# Designing a minibinder for a helical face of a c-type cytochrome

This site poses a mixed chemical problem. Its helices and loops place greasy side chains beside arginines, a glutamate and small polar residues, so a binder has to bury nonpolar surface without stranding charges or hydrogen-bonding groups. The target is a c-type cytochrome from Pseudomonadota, a member of a family that carries covalently attached heme; the sequence may be one domain of it. The binder is a 66-residue helical minibinder. All structures and binding outcomes here were computed, not measured in a laboratory.

Target sequence: MPQMTFPGRIRKPMAAGAALLALCTGALGADAEAGRSRYMLCASCHGGDGRSTVMPQYPKIAGQNAAYTVSALKAYKEGRRGGTFAALMAETAKSLSEEDMSNLAAYIATLDSK

Starting binder sequence: QNVIEAFEKLSDLAKKVAMIIMYQLAEIGDEEETKQMLRNLIRAYRSFGSEEARKLAEFLEALLNQ

The predicted pose of the binder on its target:
Amino acid sequence: MPQMTFPGRIRKPMAAGAALLALCTGALGADAEAGRSRYMLCASCHGGDGRSTVMPQYPKIAGQNAAYTVSALKAYKEGRRGGTFAALMAETAKSLSEEDMSNLAAYIATLDSK
Amino acid sequence: QNVIEAFEKLSDLAKKVAMIIMYQLAEIGDEEETKQMLRNLIRAYRSFGSEEARKLAEFLEALLNQ
Repeated sequence: MPQMTFPGRIRKPMAAGAALLALCTGALGADAEAGRSRYMLCASCHGGDGRSTVMPQYPKIAGQNAAYTVSALKAYKEGRRGGTFAALMAETAKSLSEEDMSNLAAYIATLDSK
Repeated sequence: QNVIEAFEKLSDLAKKVAMIIMYQLAEIGDEEETKQMLRNLIRAYRSFGSEEARKLAEFLEALLNQ
């Protein structure tokens, strides 16, 4: 009676070492410390903490999702957002590079929302 | 201290911040609220810990004492 047995090899899908981690980290251009320096521009309206806004019409921004912050700053710079203070935000955003926006977004995301 | 001289000492970034602040002050209208906003901003920028922020605070102090 012929028996054919193939050795079953249990393959565990182990995460490949650093290569998989490098793929998951994506863009590394954001620098929260550089964002803190640029935040002088934002603090004039949103407060140093991102919550103590200078006027009640200014939104609190502390802890905001970084992707939303970048998208919003680009929209202001490109004139795609309206509202009572949109011109002020657009003027603020005109001096920001995309690197500045990424750095600001990283910093703002670290601010305590409460 | 001369407000114009204090403004001219500011970096390009700090000049832009100063112009934004002056625009906001014009929106308030009330003298006491304006002074209180300036005091709060001076305190905030003096706590930033940079030379650039310190010079901005000095400019705001010149405005307050005008």

In the starting model, binder helices 2 and 3 made most of the contacts. Binder L13, V17, I20, I21 and Q24 lined helix 2; M37, L41, Y45 and F48 lined helix 3. Helix 4 added E52, A53 and L56 around target M40. Each design below was compared with the running best, which at first was this starting design.

## L13M + Y23E

Both edits were on binder helix 2. L13 lay against target L41, while Y23 made only light contact with target L88. The pair was predicted to be damaging, by a plain margin, and the running best stayed as it was. The model did not settle on a reliable placement, so no new contacts can be read. One possible reason is that Y23E put a charge near nonpolar L88, but the two edits were not separated.

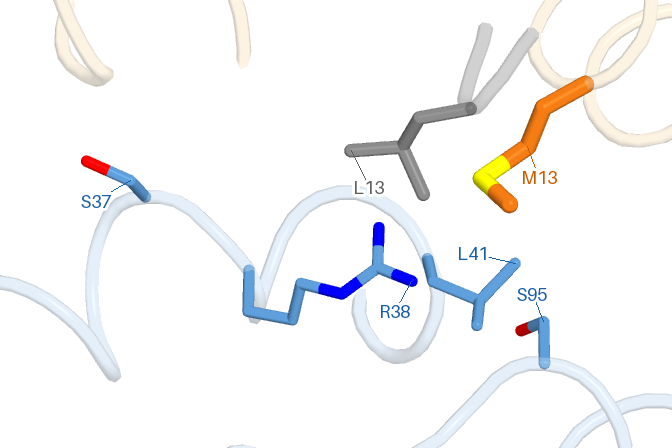
Close-up of L13M, with the old side chain in gray, the new one in orange and target residues S37, R38, L41 and S95 in blue. These views use one predicted model apiece and draw its polar contacts as dashes; only those that persist from model to model count as bonds in the text.

## A14S + L25M + F48A + E52D

Binder A14 and L25, on helix 2, had no steady target contact. F48, on helix 3, packed against target Y39, M40 and A43, and its backbone hydrogen-bonded to R36. E52, on helix 4, touched M40. Together the edits gave a large predicted loss and were not carried forward. The new interface could not be modelled with confidence. F48A removed a whole aromatic ring from a nonpolar contact, which probably hurt, although three other edits came with it.

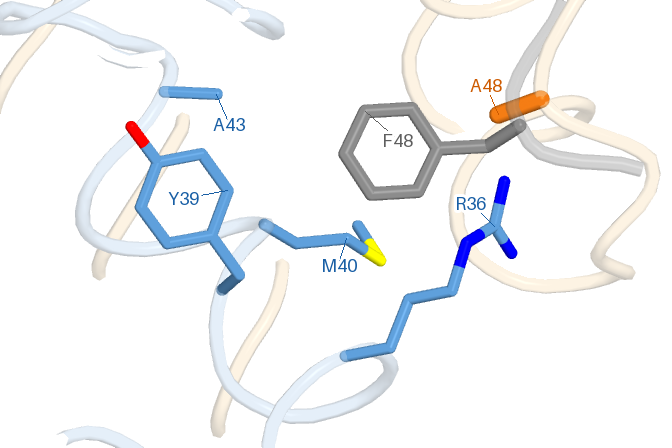
Close-up of F48A, laid onto the earlier design's pose, with target residues R36, Y39, M40 and A43.

## N40K

Binder N40, on helix 3, had no steady contact with the target. Changing it alone to lysine was predicted to be advantageous, and N40K entered the running best. The K40 side chain now hydrogen-bonded to the backbone of target T53. The likely reason is reach: lysine is longer than asparagine and still polar at its tip.

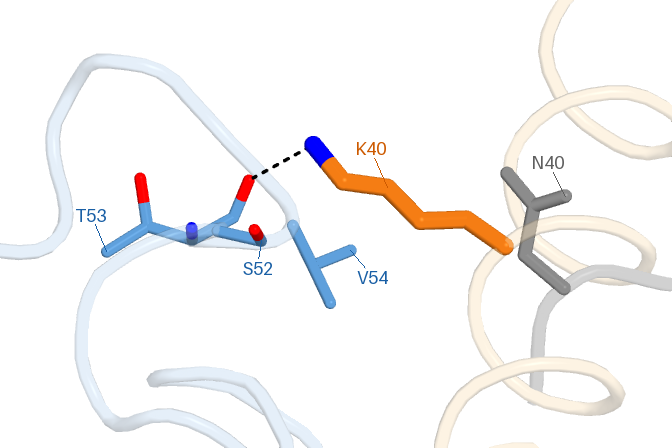
Close-up of N40K, with target residues S52, T53 and V54.

## M19R + E27M

Neither of these helix 2 residues had a steady target contact. The modelled interaction got plainly stronger, and both edits were carried forward. M27 now packed against target F85, while R19 still touched nothing steadily. Elsewhere, binder K16 gained contact with target S95, and K40 with V54. A nonpolar methionine should suit an aromatic neighbor better than a charged glutamate does, but the pair was not tested apart.

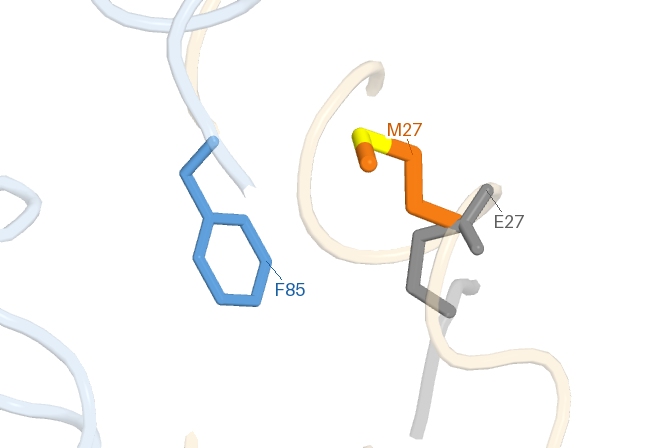
Close-up of E27M, with target residue F85.

## L41F

Binder L41, on helix 3, sat against target S44 and V54. Replacing it with phenylalanine, with no other edit, was expected to reduce affinity greatly, so L41 stayed. F41 still reached S44 and V54, and binder F48 gained contact with A43. However, L13 lost R38, K40 lost V54, and the Q24 side chain lost its hydrogen bond to the backbone of S44. The larger ring may have crowded its surroundings.

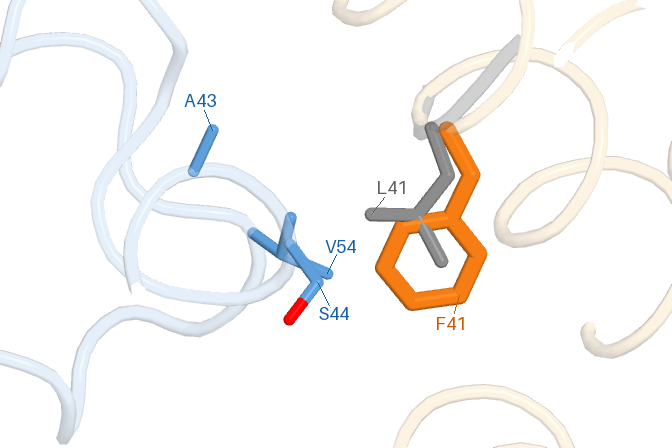
Close-up of L41F, with target residues A43, S44 and V54.

## V17A + Y45W

Binder V17, on helix 2, lay against target M40 and L41. Y45, on helix 3, packed against M40, A43 and S44, and its side chain hydrogen-bonded to the backbone of M40 and S44. This design was predicted to be strongly damaging, and the running best was kept. No dependable placement emerged. Tryptophan lacks tyrosine's hydroxyl, so it may not have replaced those hydrogen bonds, but V17A could also have contributed.

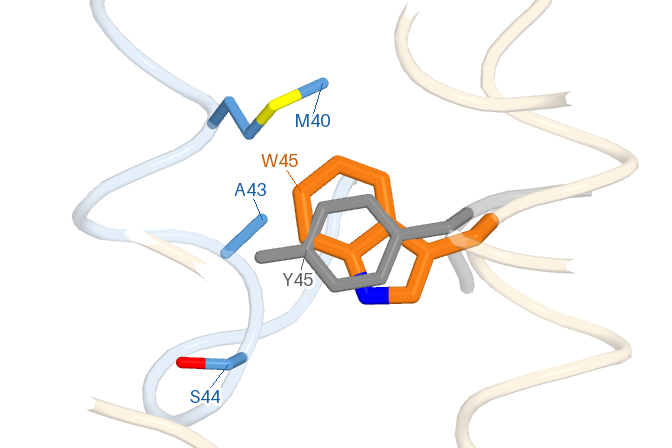
Close-up of Y45W, with target residues M40, A43 and S44.

## L13I + K16R + Y45D + F48I

On binder helix 2, L13 touched target R38 and L41; K16 touched L41 and S95, with its positive charge close to that of R38. On helix 3, Y45 had the contacts described above, and F48 packed against Y39 and M40. The four edits together brought a large predicted loss and were dropped. The resulting contacts could not be read reliably. Two aromatic rings disappeared at once, which is a plausible cause, though the individual shares are unknown.

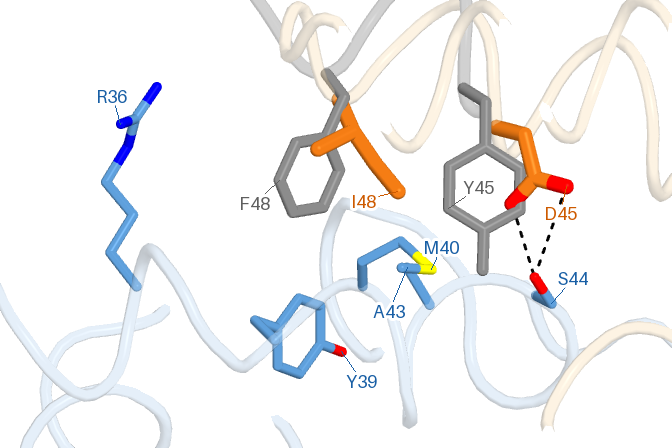
Close-up of F48I and Y45D, with target residues R36, Y39, M40, A43 and S44.

## I21V

Binder I21, on helix 2, packed against target S44. Shortening it to valine was predicted to be tolerated, with essentially no change, and the running best kept I21. V21 touched S44 only lightly. Binder Q24 gained contact with C45, while L13 lost R38 and K16 lost L41. Valine is only slightly smaller and equally nonpolar, which may explain the small effect.

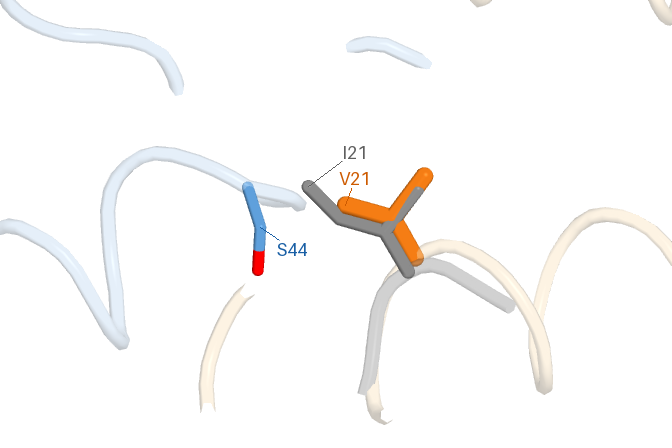
Close-up of I21V, with target residue S44.

## F48L

Here binder F48, in contact with target Y39 and M40, was changed alone. Leucine was predicted to be harmful, a plain loss rather than a large one, and F48 remained. L48 still packed against Y39 and M40, added G48, and made a backbone hydrogen bond to R36. Binder K16 lost S95, and A53 lost M40. Leucine is nonpolar but not aromatic, so the missing ring is the likeliest reason.

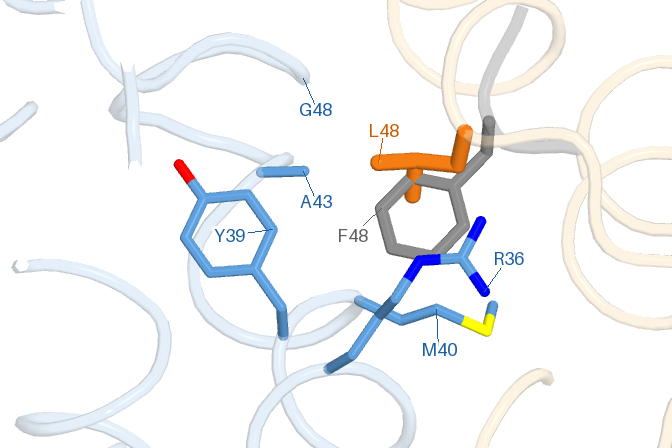
Close-up of F48L, with target residues R36, Y39, M40, A43 and G48.

## A14V + L56Y

Binder A14, on helix 2, made slight contact with target M40, and L56, on helix 4, packed against the same residue. The modelled interaction got much weaker, and neither edit was kept. The model gave no trustworthy view of the new contacts. Both replacements were larger, so crowding near M40 is possible, but the edits were not separated.

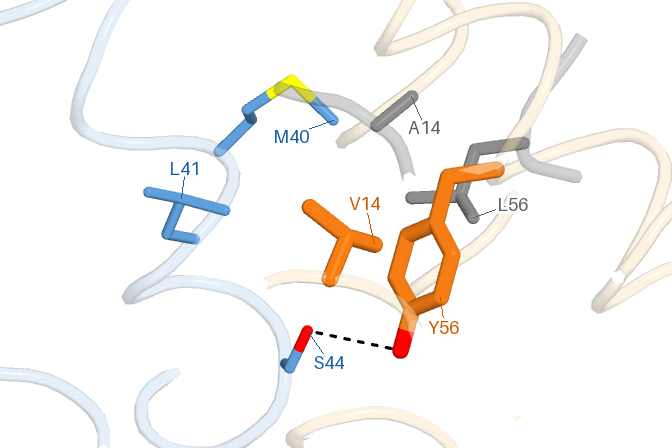
Close-up of L56Y and A14V, with target residues M40, L41 and S44.

## L13I + M27E + K40M + Y45W

Binder L13 touched target R38 and L41, M27 touched F85, and K40 touched V54. Y45 packed against M40, A43 and S44 and hydrogen-bonded through its side chain to the backbone of M40 and S44. The combination was expected to reduce affinity greatly, leaving the running best unchanged. Its placement was too uncertain to interpret. Y45W again removed the tyrosine hydroxyl, and M27E restored a charge beside F85; either could have contributed.

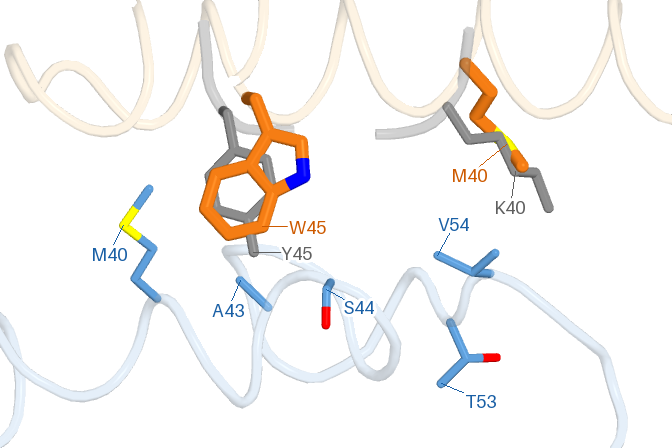
Close-up of Y45W and K40M, with target residues M40, A43, S44, T53 and V54.

## L13F + Y23L

On binder helix 2, L13 packed against target R38 and L41, and Y23 against L88. This pair was predicted to be helpful, a plain gain, and both edits joined the running best. F13 kept the contacts of L13, while L23 lightly touched L88 and E91. I20 gained E91, Q24 gained C45 and F48 gained A43, but K16 lost L41 and S95, and Y45 lost its packing on S44. These mixed changes do not clearly explain the gain.

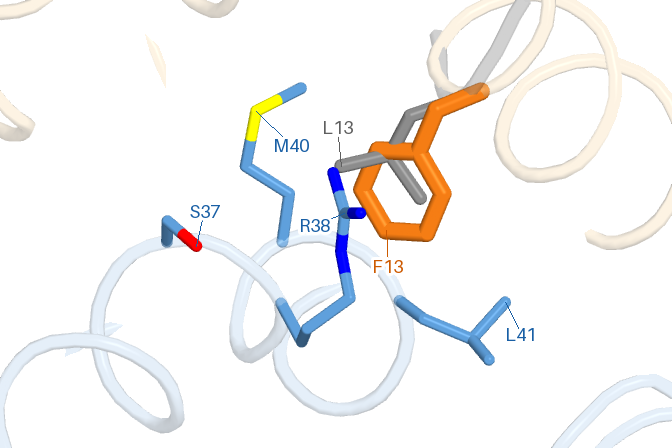
Close-up of L13F, with target residues S37, R38, M40 and L41.

## I20N + Q24I + K40N + F48Y

Binder I20 packed against target E91 and T92. The Q24 side chain hydrogen-bonded to Y58 and the backbone of S44, and also packed against C45, Y58 and L88. K40 hydrogen-bonded to the backbone of T53 and touched V54, while F48 packed against Y39, M40, A43 and G48. Together the edits produced a large predicted loss and were discarded. N20 hydrogen-bonded to S44, but I24 kept only C45 and N40 had no steady contact. Y48 hydrogen-bonded to R36 through its backbone, and to the backbone of R36 through its side chain, but packed only against R36 and M40. Among several possible causes, isoleucine's side chain cannot make the hydrogen bonds of Q24.

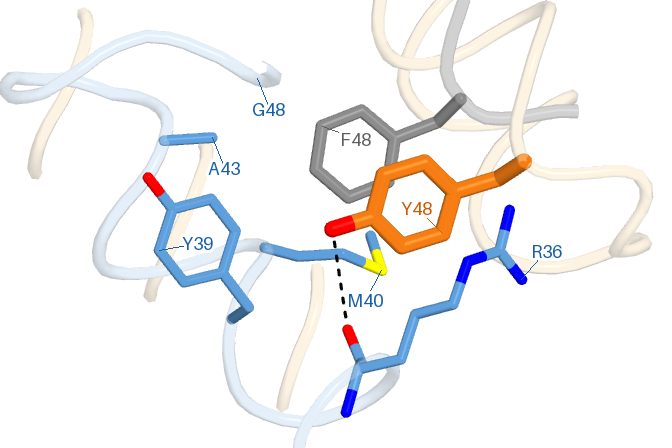
Close-up of F48Y, with target residues R36, Y39, M40, A43 and G48.

## E52D

Binder E52, on helix 4, packed against target M40. Aspartate, tested alone, was predicted to be harmless, with no real change, and E52 stayed in the running best. D52 kept the M40 contact, while F13 gained M40 and L23 packed more firmly against L88. The two acids carry the same charge and differ little in size, which fits the result.

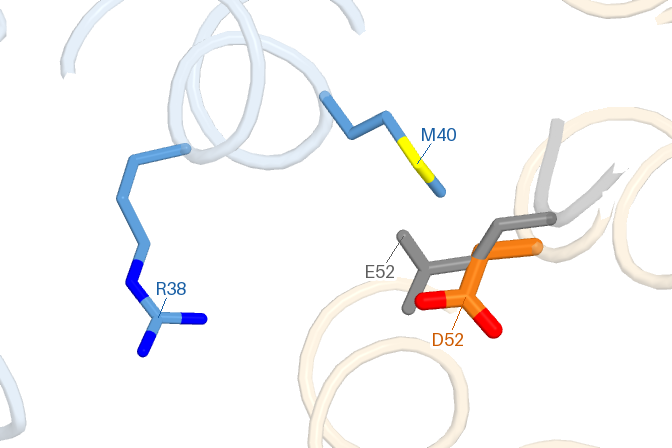
Close-up of E52D, with target residues R38 and M40.

## D12P

Binder D12, on helix 2, had no steady target contact. Its change to proline was predicted to be tolerated, about level with the running best, and was not carried forward. P12 made no steady contact either, so there was no direct interaction to gain or lose.

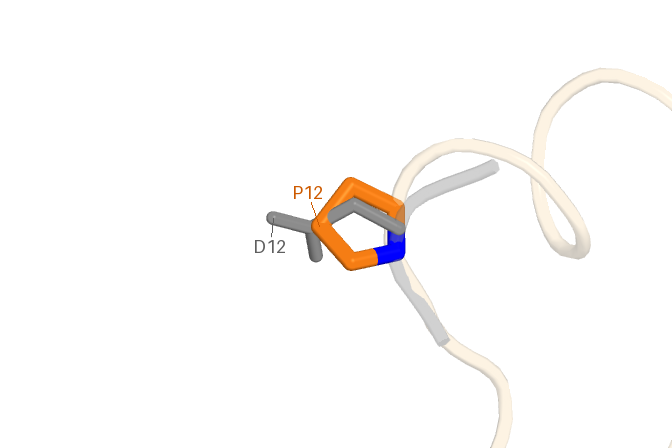
Close-up of D12P, with no target residue close enough to be drawn.

## F13L + F48D

Binder F13 packed against target R38 and L41, and F48 against Y39, M40, A43 and G48. The two edits were predicted to be highly damaging and were left out. L13 kept only L41, and D48 had no steady contact. K16 gained S95 and L23 gained L88, but Q24 lost its hydrogen bond to the backbone of S44, and Y45 lost both its packing on M40 and its hydrogen bond to that residue's backbone. A charged aspartate is a poor substitute for a buried ring, though F13L was changed too.

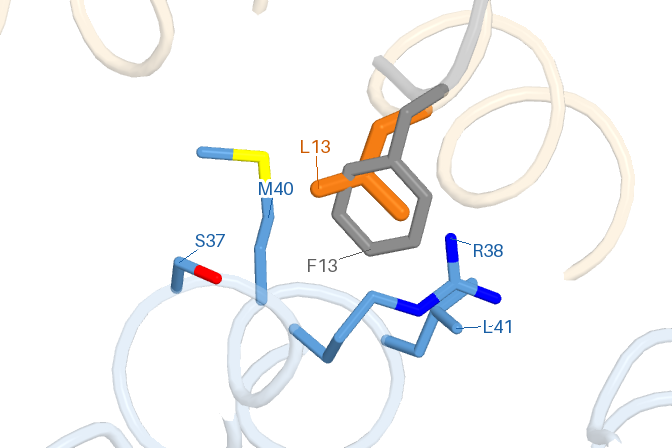
Close-up of F13L, with target residues S37, R38, M40 and L41.

## F13L + V17T + A44I + E61Q

On binder helix 2, F13 touched target R38 and L41, and V17 touched M40 and L41. A44, on helix 3, lightly touched G48, while E61, on helix 4, had no steady contact. The set was expected to enhance affinity plainly, and all four edits were carried forward. L13 packed against R38 and M40, T17 kept both contacts of V17, and I44 lightly reached A43, G47, G48 and V54. Q61 remained uninvolved. Y45 regained S44, but K16 sat near the like charge of R38, K40 lost its hydrogen bond to T53, L41 lost V54 and A53 lost M40. The added nonpolar surface of I44 may have helped, but no edit can be credited alone.

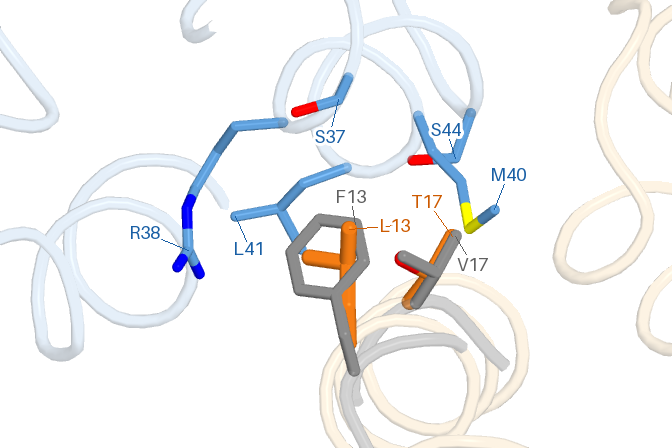
Close-up of F13L and V17T, with target residues S37, R38, M40, L41 and S44.

## Q1S + F7Y + E52P + K55V

Binder Q1, in the leading loop, F7, on helix 1, and K55, on helix 4, had no steady target contact. E52, also on helix 4, packed against target M40. Together the edits gave a plain predicted gain and became part of the running best. P52 kept M40, and the other three new residues still made no steady contact. Elsewhere, R19 formed a salt bridge with E91, the F48 backbone hydrogen-bonded to R36, and A53 regained M40. The contacts do not show which edit caused these shifts.

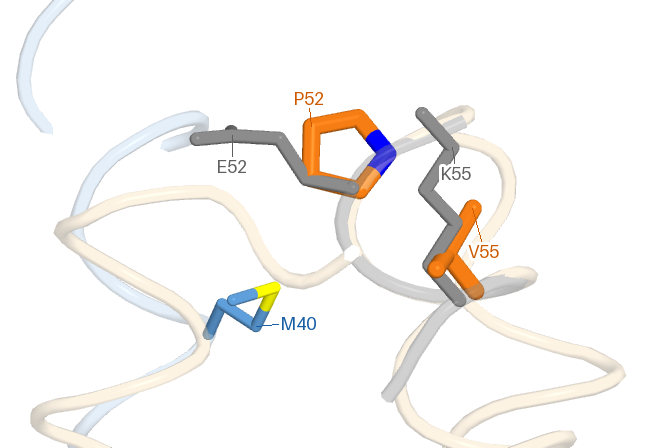
Close-up of E52P and K55V, with target residue M40.

## The best design

This last design was the best overall, with a large predicted gain over the starting design and a confidently modelled interface.

Best binder sequence: SNVIEAYEKLSDLAKKTARIIMLQLAMIGDEEETKQMLRKLIRIYRSFGSEPARVLAEFLQALLNQ

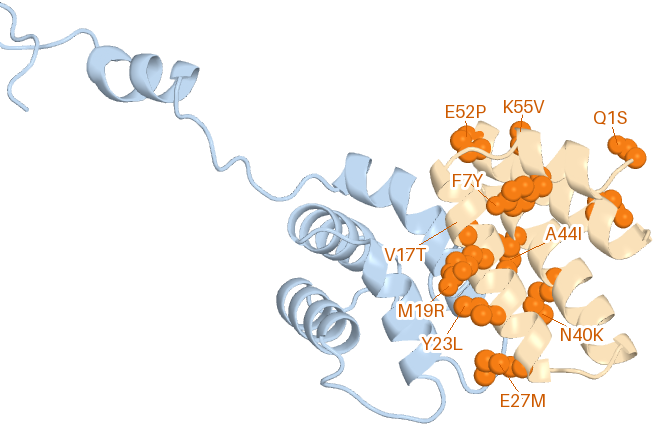
The whole final complex, with the target in pale blue, the binder in pale orange and the side chains that differ from the start as orange spheres.

## What this target wants from a binder

The predictions favor an aromatic, nonpolar side chain at binder position 48, against target Y39, M40 and A43. Leucine alone weakened the modelled interaction, and alanine, isoleucine, tyrosine and aspartate all appeared in losing combinations. Position 45 favors tyrosine, which both packs and hydrogen-bonds to the backbone of M40 and S44; tryptophan and aspartate appeared only in losing combinations. Position 41 favors leucine, since phenylalanine alone brought a large predicted loss.

Along helix 2, the best model kept nonpolar residues at 13, 20, 21, 23 and 27, facing target residues from R38 to E91. Position 13 accepted leucine or phenylalanine in winning combinations, and valine was tolerated at 21. Position 17 accepted threonine in a winning combination. Q24 is worth keeping for its hydrogen bonds to Y58 and the backbone of S44, though its replacement was tested only alongside other edits.

Near the target loop at T53 and V54, position 40 favors a long, polar lysine, the clearest single-edit gain. R19 can pair with E91, but its own contribution was never isolated. Position 52 is more flexible: aspartate was neutral alone, and proline belonged to a winning set.

The main things to avoid are a charge at 48, a larger ring at 41 and the loss of the tyrosine at 45. Acidic residues at 23 and 27 also look risky, but with more doubt, because they were tested only in combinations.